# Side-chain variants of a minibinder against thioredoxin

## The starting design and its pose

The starting design was a helical minibinder of 94 residues, modeled with its second and third helices lying against thioredoxin. All complexes described here were computed, and the binding outcomes drawn from them are predictions rather than measurements.

Target sequence: MTDSTPPESTGDGPTTRSPVELTDGTDYDDLLATHDLVLLEFVTSGCGICASMEPVLGAVARSAPGVVATVNAGLVPDLTAEFDVRSVPTLVVLRDGEAVARFDDGFQQADTLVDALEAHAAQ

Starting binder sequence: NPRARLIVRIMEIILRILLRLLEIVERNGDEEIIRRFRNYVEGQRNMYEYWRRLEEEGKFNDPEDQDEVIRATIRFVREVIDALREMIRRRRNQ

Folding the sequences together gives this model.
């Protein structure tokens, strides 16, 4: 079994420079336990728009508050059902474990996602 | 930063190639592959504009960031090539 976290992420919860790949519900729970602001993307294999989003999410991860994560919807059926994911990509902004924004109508611009994260990072 | 400028120029070239491929795909592909390629073009256009802006603002200078963008771009190109191979295989098998 391969390590599902990036090498730079040592488990103490610092800001991640690249998107985190989640492989199961435990990875999701661990992420929420250590980060209070998350952008989560649901994808499937063979999703052309999801492939195009990859550099966008890399950019968002490096430039916005919070952490960016991706998960294959097929690996997390309970989570997919919880968020009523009917199309991919679906992106959800989570603050303290609660959905505060949702994008499920196709490709999203980096500035849109950055603005959503910044709007919910305000303290 | 000369490396950042080169990466942005390569992304622009990829976008131009995708636009030409979309013309071919629209004449030869089924609805699924056409929709997929339109989405590739839209994605690449927005990413080109984003990284061009960061480069112009002097915010694309970290080599690790540049390496990550390059790796993501390579993965994207592989996805495009695989989709083209699928379209060609389906037409030859019809």
């Amino acid at each position: 079994m391969t390590d599902s976290t990036p090498p730079e992420s040592t488990g103490d919860g610092p800001t991640t420079r690249s998107p985190v790949e989640l492989t199961d519900g435990t990875d999701y729970d661990d992420l929420l336990a250590t980060h209070d602001l998350v952008l989560l993307e649901f994808v499937t294999s063979g999703c052309g728009i999801c492939a195009s989003m990859e550099p966008v999410l890399g950019a968002v991860a490096r430039s916005a508050p919070g952490v960016v994560a991706t998960v294959n919807a097929g690996l997390v059926p309970d989570l997919t059902a919880e968020f009523d994911v009917r199309s991919v990509p679906t992106l959800v902004v989570l603050r303290d474990g609660e959905a505060v924004a949702r994008f499920d109508d196709g490709f999203q611009q980096a500035d849109t996602l950055v603005d959503a994260l910044e709007a919910h990072a305000a303290q | 930063n000369p490396r950042a400028r080169l990466i942005v120029r390569i992304m622009e070239i990829i976008l131009r190639i995708l636009l030409r491929l979309l013309e071919i795909v629209e004449r030869n592909g089924d609805e699924e592959i056409i929709r997929r390629f339109r989405n590739y073009v839209e994605g690449q256009r927005n990413m080109y504009e984003y990284w061009r802006r960061l480069e112009e603002e002097g915010k694309f200078n970290d080599p690790e960031d540049q390496d990550e963008v390059i790796r993501a771009t390579i993965r994207f190109v592989r996805e495009v090539i695989d989709a083209l191979r699928e379209m060609i295989r389906r037409r030859r098998n019809q």

On binder helix 2, N39 and Y40 rested against target I49 and G48, respectively, M47 lay over target P55 and V56, and W51 met target A59. Binder N46, Y50 and R53 reached a neighboring patch formed by target F107, Q109, A110 and D111.

On binder helix 3, A72, F76 and E79 touched target P55, S52 and A51, respectively. Salt bridges joined binder E64 to target R17, binder D65 and E68 to target R62, and binder R75 to target E54.

At each step, a script mutated the best design so far, called the incumbent, and the variant was compared with it. Mutations always refer to the binder.

## Contacts around target A51 to P55

Step 1 combined R53K and A72K, replacing an arginine paired with target D111 and an alanine seated on target P55. The variant underperformed severely in silico and could not be placed reliably on the target. A long, charged lysine may have fitted poorly against the proline ring, although the two mutations were not separated.

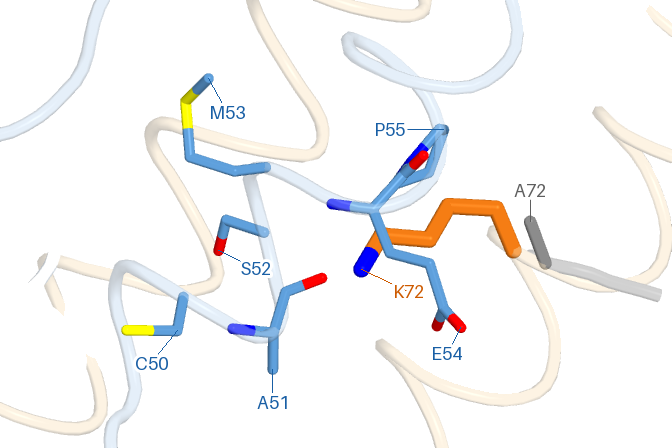
A72K is shown near target S52, E54 and P55, with the variant laid onto the earlier pose, the old side chain in gray, the new one in orange and target residues in blue. Here and below, any dashes link polar atoms that lie close in one sampled model; the text follows the consensus of the predictions, so the two can differ.

Step 2 made W51F, at the tryptophan touching target A59, and R75K, at the arginine bridged to target E54. Predicted binding was essentially unchanged, and the starting design was retained. Binder F51 lay against target P55, K75 kept the salt bridge, and further contacts appeared, including binder R36 with target G46. Conserving an aromatic ring and a positive charge probably explained the similar result.

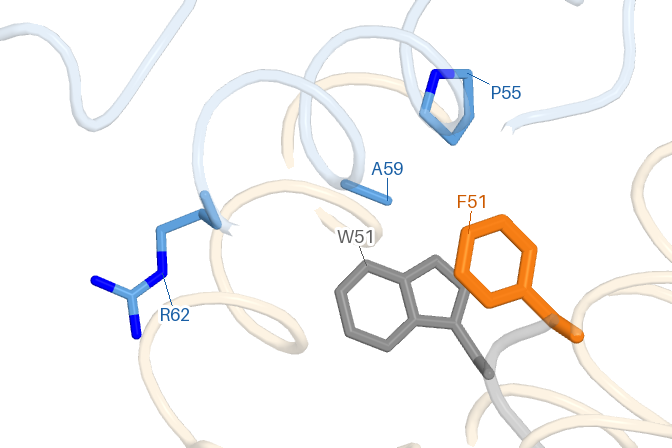
W51F is shown with target P55, A59 and R62.

Step 3 introduced F76I alone, where the phenylalanine had rested on target S52. Predicted binding was greatly improved, and the variant became the incumbent. The isoleucine settled against target A51, while binder Y40 gained contact with target G46 and binder R75 with target A51. Alanine and serine make a shallow surface, and a compact aliphatic side chain plausibly let the helices seat on it better than a bulky ring did.

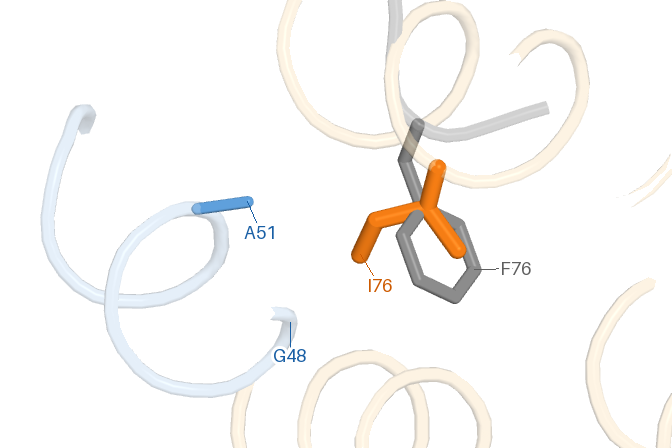
F76I is shown with target G48 and A51, with the old binder laid onto the new pose.

## The helix 2 face and its helix 3 neighbors

Step 4 paired Y50R with D62R. In the incumbent, binder Y50 lay against target V56, F107 and Q109 and hydrogen-bonded to the backbone of target A110, while the binder loop residue D62 only grazed target R62. The pair was computed to be highly unfavorable. The arginine at position 50 made only faint contact, the one at position 62 sat close to the like-charged target R62, and binder R75 lost its packing against target E54. Both the missing ring and charge repulsion could have contributed.

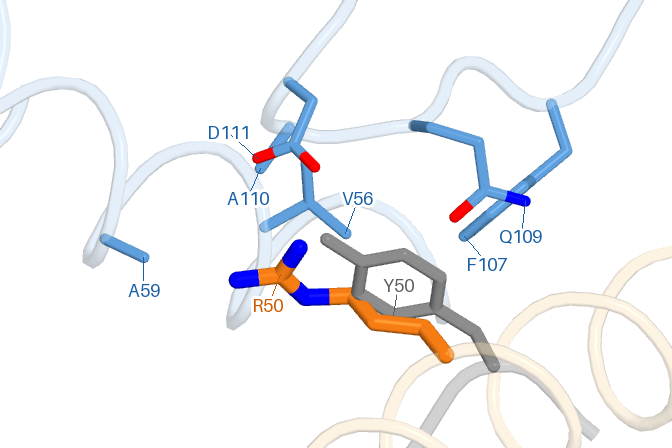
Y50R is shown with target V56, F107, Q109 and A110.

In step 5, M47F replaced a methionine touching target S52 and P55, and A72L replaced the alanine on the same proline. Together they were predicted to be very damaging, and no dependable pose emerged. Enlarging two side chains that converged on one target residue may have crowded the center of the interface.

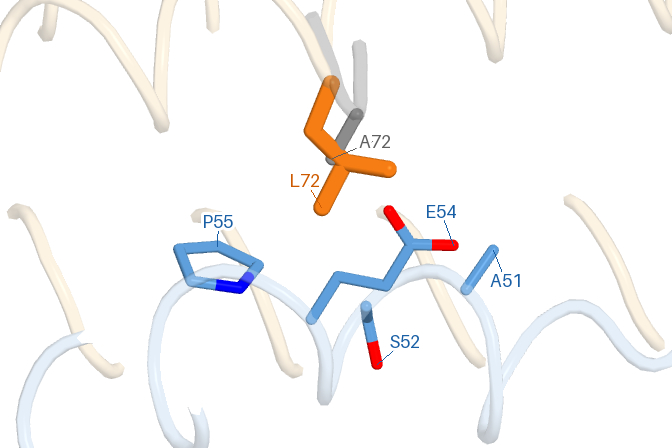
A72L is shown with target A51, S52, E54 and P55.

Step 6 tested N39L. The asparagine had hydrogen-bonded to the backbone of target G48 and I49 and also leaned on the latter residue. Predicted binding was sharply reduced. Leucine hardly reached either residue, and binder M47 lost contact with target P55. Leucine is similar in size to asparagine but cannot form side-chain hydrogen bonds, which suggested that this stretch of backbone needed a polar partner.

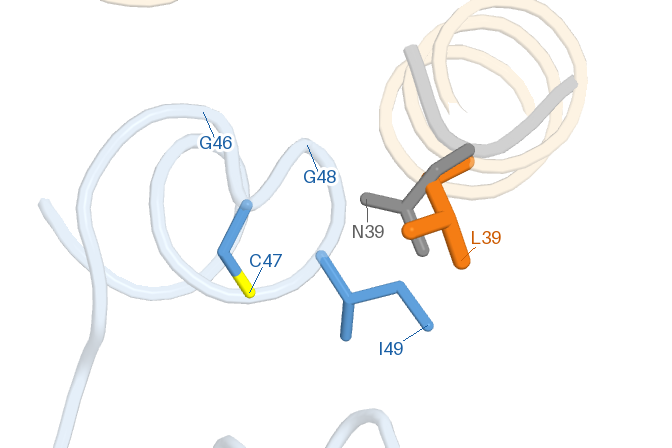
N39L is shown with target G46, C47, G48 and I49.

Step 7 combined G43E, at a glycine that skimmed target G48, I49 and S52, with E68R, at a glutamate that touched target P55 and paired with target R62. This variant underperformed by a wide margin in silico, and its placement was uncertain. Glutamate may have lacked room where glycine had been, or the new arginine may have repelled target R62.

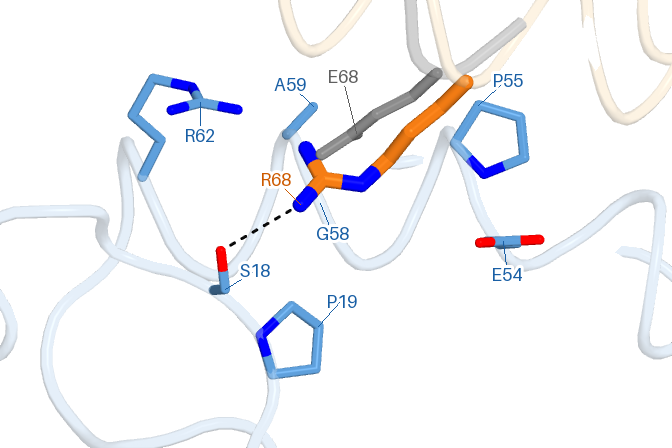
E68R is shown with target P55, G58, A59 and R62.

In step 8, Y50S alone removed the ring that spanned target V56, F107 and Q109, along with its hydrogen bond to target A110. The mutation was predicted to be very harmful. Serine still touched target F107 and hydrogen-bonded to target Q109, but binder R75 and I76 lost their packing against target E54 and A51, respectively. A hydroxyl on a short side chain apparently could not replace the reach and surface of tyrosine.

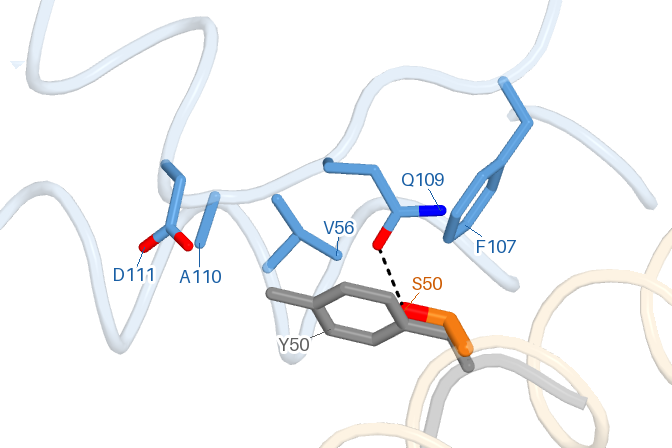
Y50S is shown with target V56, F107, Q109 and A110.

Step 9 joined N39M and Y50R, changing the asparagine bonded to the backbone of target G48 and I49 and the tyrosine bonded to that of target A110. The combination was computed to be strongly unfavorable. Without a trustworthy pose, no new contacts could be assigned, although the result agreed with the earlier losses at both positions.

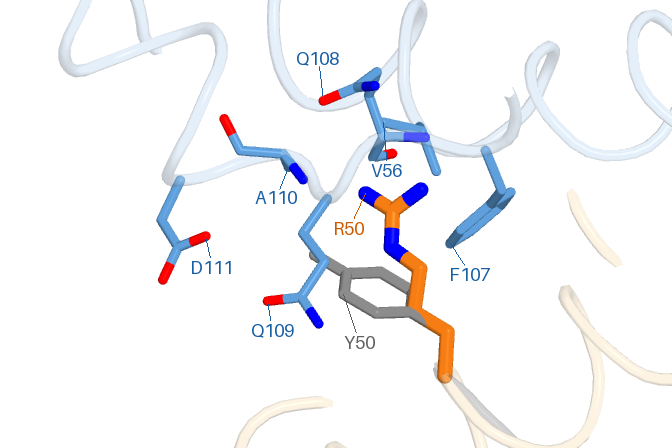
Y50R is shown with target V56, F107, Q109 and A110, with the variant laid onto the earlier pose.

Step 10 replaced two tyrosines, with Y40T at the one lying on target G46 and G48 and Y50I at the one covering the target F107 patch. Predicted binding was much reduced. Threonine only brushed target G48 and isoleucine kept only target F107, although binder E79 gained contact with target G46. Hydrophobicity alone may have been insufficient at position 50, but Y40T could have shared the blame.

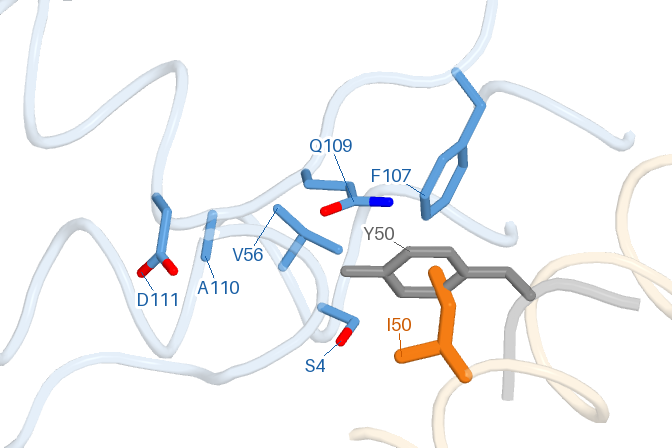
Y50I is shown with target V56, F107, Q109 and A110.

Step 11 made Y40D and A72M, at residues that had touched target G46 and G48 and target P55, respectively. The pair was predicted to be severely damaging, leaving the F76I design as the incumbent. No well-defined complex was obtained. A charge beside the target glycines and extra bulk over the proline were both possible causes.

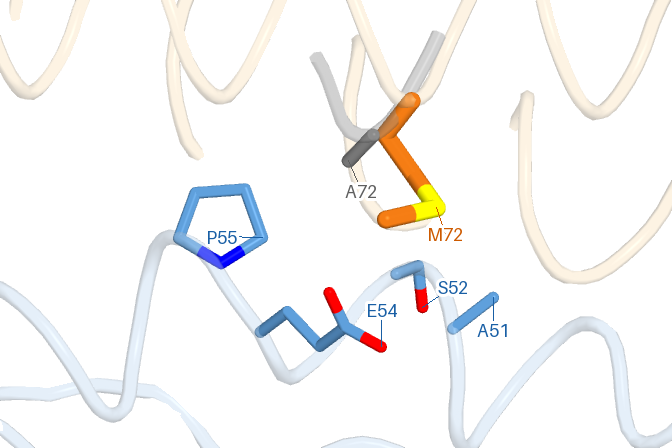
A72M is shown with target A51, S52, E54 and P55.

## The helix 3 face and the target G46 to P55 segment

Step 12 combined R75K and E79M. Binder R75 had rested on target A51 and formed a salt bridge with target E54, whereas binder E79 had no persistent contact in the incumbent. The variant outperformed the incumbent in silico, and both mutations were carried forward. Lysine preserved the arginine's contacts, and methionine reached target G46 and C47. Meanwhile, binder Y40 lost target G46 and G48, and binder M47 lost target P55. A flexible, nonpolar side chain settling on the target loop was a plausible source of the gain, though E79M was not tested alone.

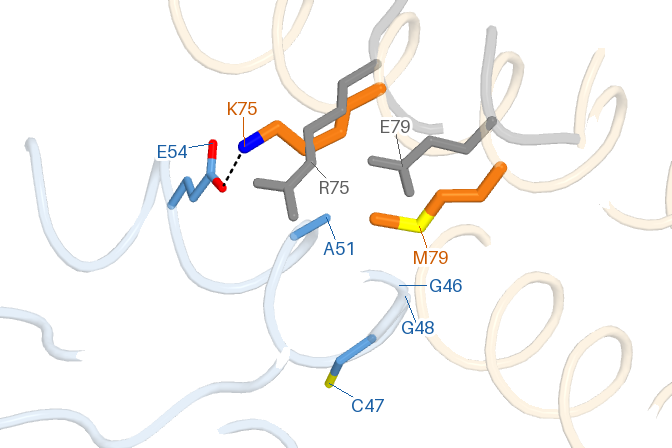
R75K and E79M are shown with target G46, C47, A51 and E54.

In step 13, D65A removed an aspartate paired with target R62, and K75S removed the lysine that touched target A51 and paired with target E54. The mutations were predicted to be harmless but were not adopted. Both short side chains made only marginal contact. The lost salt bridges may have contributed little, as is common when water competes for charged groups.

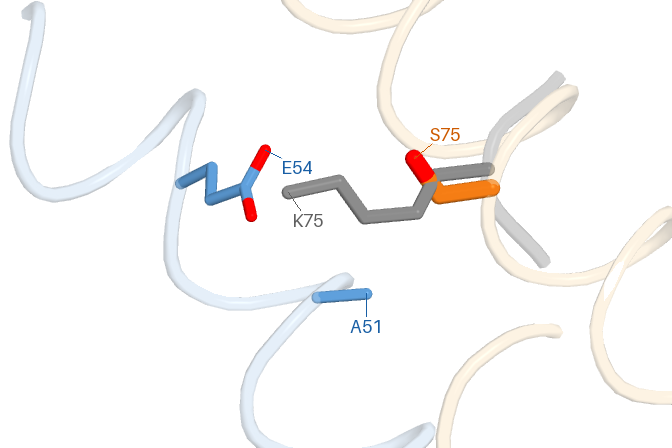
K75S is shown with target A51 and E54.

Step 14 applied A72V to the alanine on target P55. Valine was predicted to be tolerated, and the incumbent stayed in place. The new side chain touched target A51, E54 and P55. Binder N46 gained a hydrogen bond to target S52, binder M47 regained target P55 and binder R71 paired with target E54, while binder E68 lost its bridge to target R62. The site seemed to accept a modest enlargement, though the added contacts brought no clear benefit.

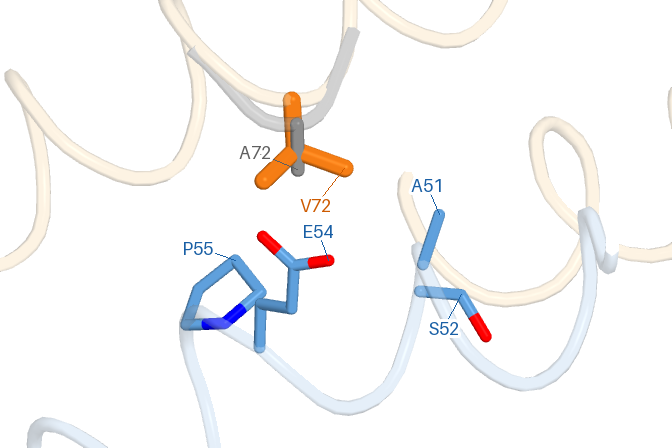
A72V is shown with target A51, S52, E54 and P55.

Step 15 paired N39M, at the asparagine bonded to target G48 and I49, with I76F, at the isoleucine on target A51. Predicted binding was greatly reduced, and the binder had no reliable placement. Either mutation might have sufficed, since one removed the hydrogen-bonding amide and the other reversed step 3.

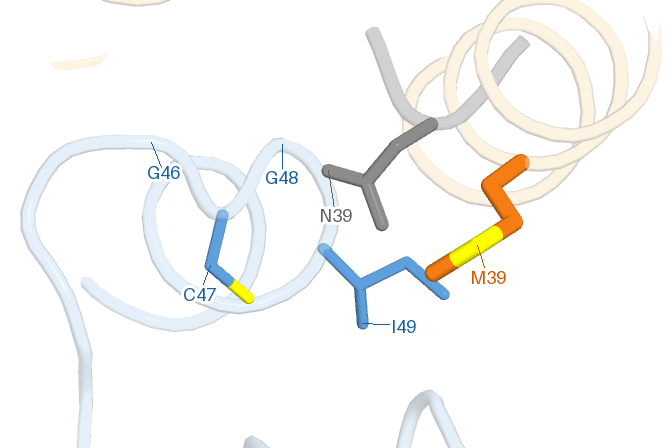
N39M is shown with target G46, C47, G48 and I49.

## The regions around target R62 and Q109

In step 16, E64D shortened a glutamate that lay against target R62. The mutation was computed to be about neutral and was not retained. Aspartate kept the same contact and charge, so the difference in length apparently mattered little.

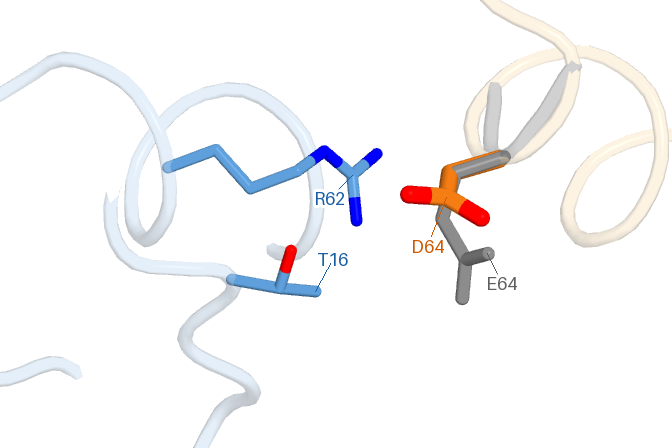
E64D is shown with target T16 and R62, with the old binder laid onto the new pose.

Step 17 introduced Y50E at the tyrosine contacting target V56, F107, Q109 and A110. The variant underperformed heavily in silico and gave no credible pose. A carboxylate was probably a poor substitute for an aromatic ring beside the target's nonpolar valine and phenylalanine.

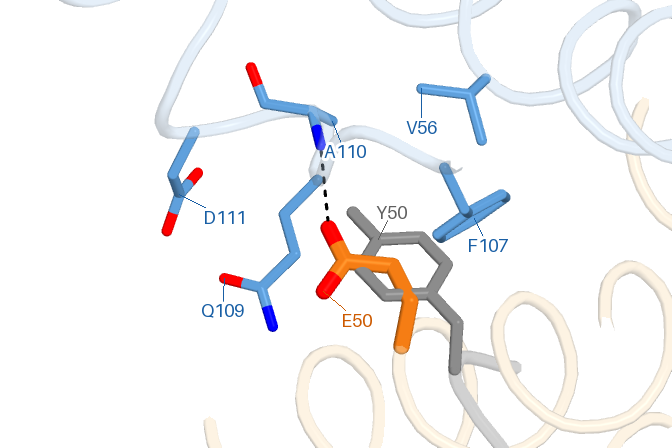
Y50E is shown with target V56, F107, Q109, A110 and D111.

Step 18 made R53A, truncating an arginine that hydrogen-bonded to target Q109 in the incumbent. Predicted binding was effectively unchanged, and the arginine was kept. Alanine made no lasting contact with the target, suggesting that this hydrogen bond was dispensable.

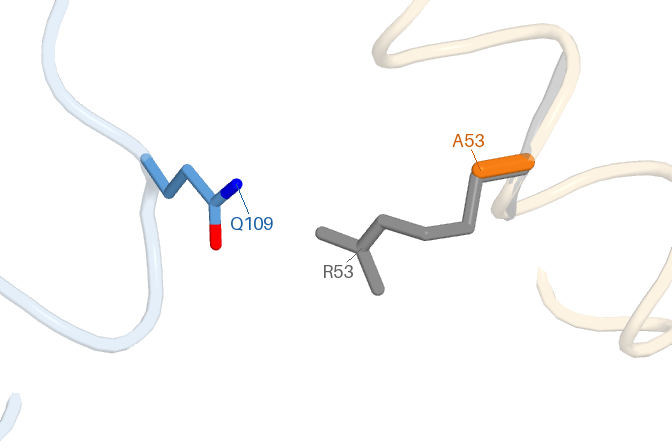
R53A is shown with target Q109.

Step 19 combined E42L, at a glutamate resting on target I49, with E68L, at the glutamate touching target P55 and paired with target R62. The pair was predicted to be tolerated but did not displace the incumbent. The leucines kept the contacts with target I49 and P55, while the salt bridge disappeared. Packing may therefore have mattered more than charge at these positions.

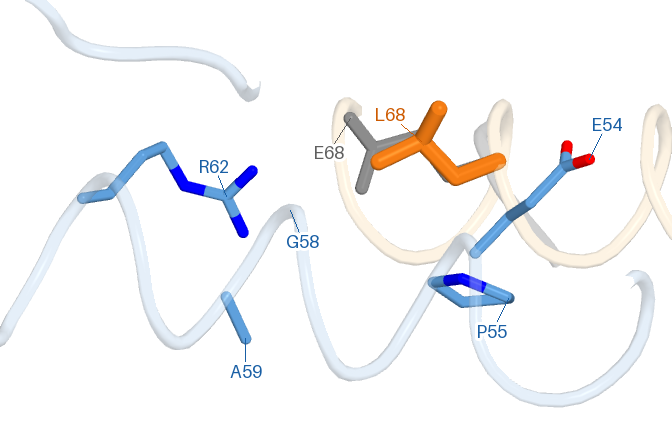
E68L is shown with target P55, G58, A59 and R62.

## The resulting interface

The best design in the series was the incumbent from step 12, carrying F76I, R75K and E79M. It far outperformed the starting design in silico, and its interface was modeled with confidence.

Final binder sequence: NPRARLIVRIMEIILRILLRLLEIVERNGDEEIIRRFRNYVEGQRNMYEYWRRLEEEGKFNDPEDQDEVIRATIKIVRMVIDALREMIRRRRNQ

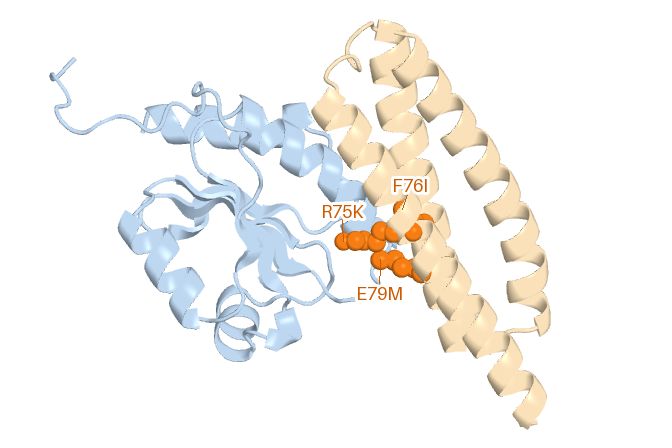
The whole final complex is shown with the target in pale blue, the binder in pale orange and the side chains that differ from the start as orange spheres.

The predictions favored a binder anchored at two points on helix 2. Position 39 did best with asparagine, hydrogen-bonded to the backbone of target G48 and I49. Position 50 did best with tyrosine, covering target V56, F107 and Q109 while bonding to the backbone of target A110. Every variant that replaced either residue was computed to be much less favorable, including the single mutations N39L, Y50S and Y50E.

On helix 3, the predictions favored isoleucine over phenylalanine at position 76, against target A51. They also favored methionine at position 79, against target G46 and C47, introduced together with lysine at position 75. Position 72, over target P55, suited a small residue such as alanine or valine. Longer side chains there appeared only in strongly unfavorable variants, though always alongside a second mutation.

The charged binder residues at positions 42, 53, 64, 65, 68 and 75 were more permissive, accepting the shorter or neutral replacements tried in steps 13, 16, 18 and 19. The predictions argued most clearly against losing N39 or Y50 and against phenylalanine at position 76. On the less direct evidence of paired mutations, they also argued against crowding target P55 and against placing positive charge beside target R62.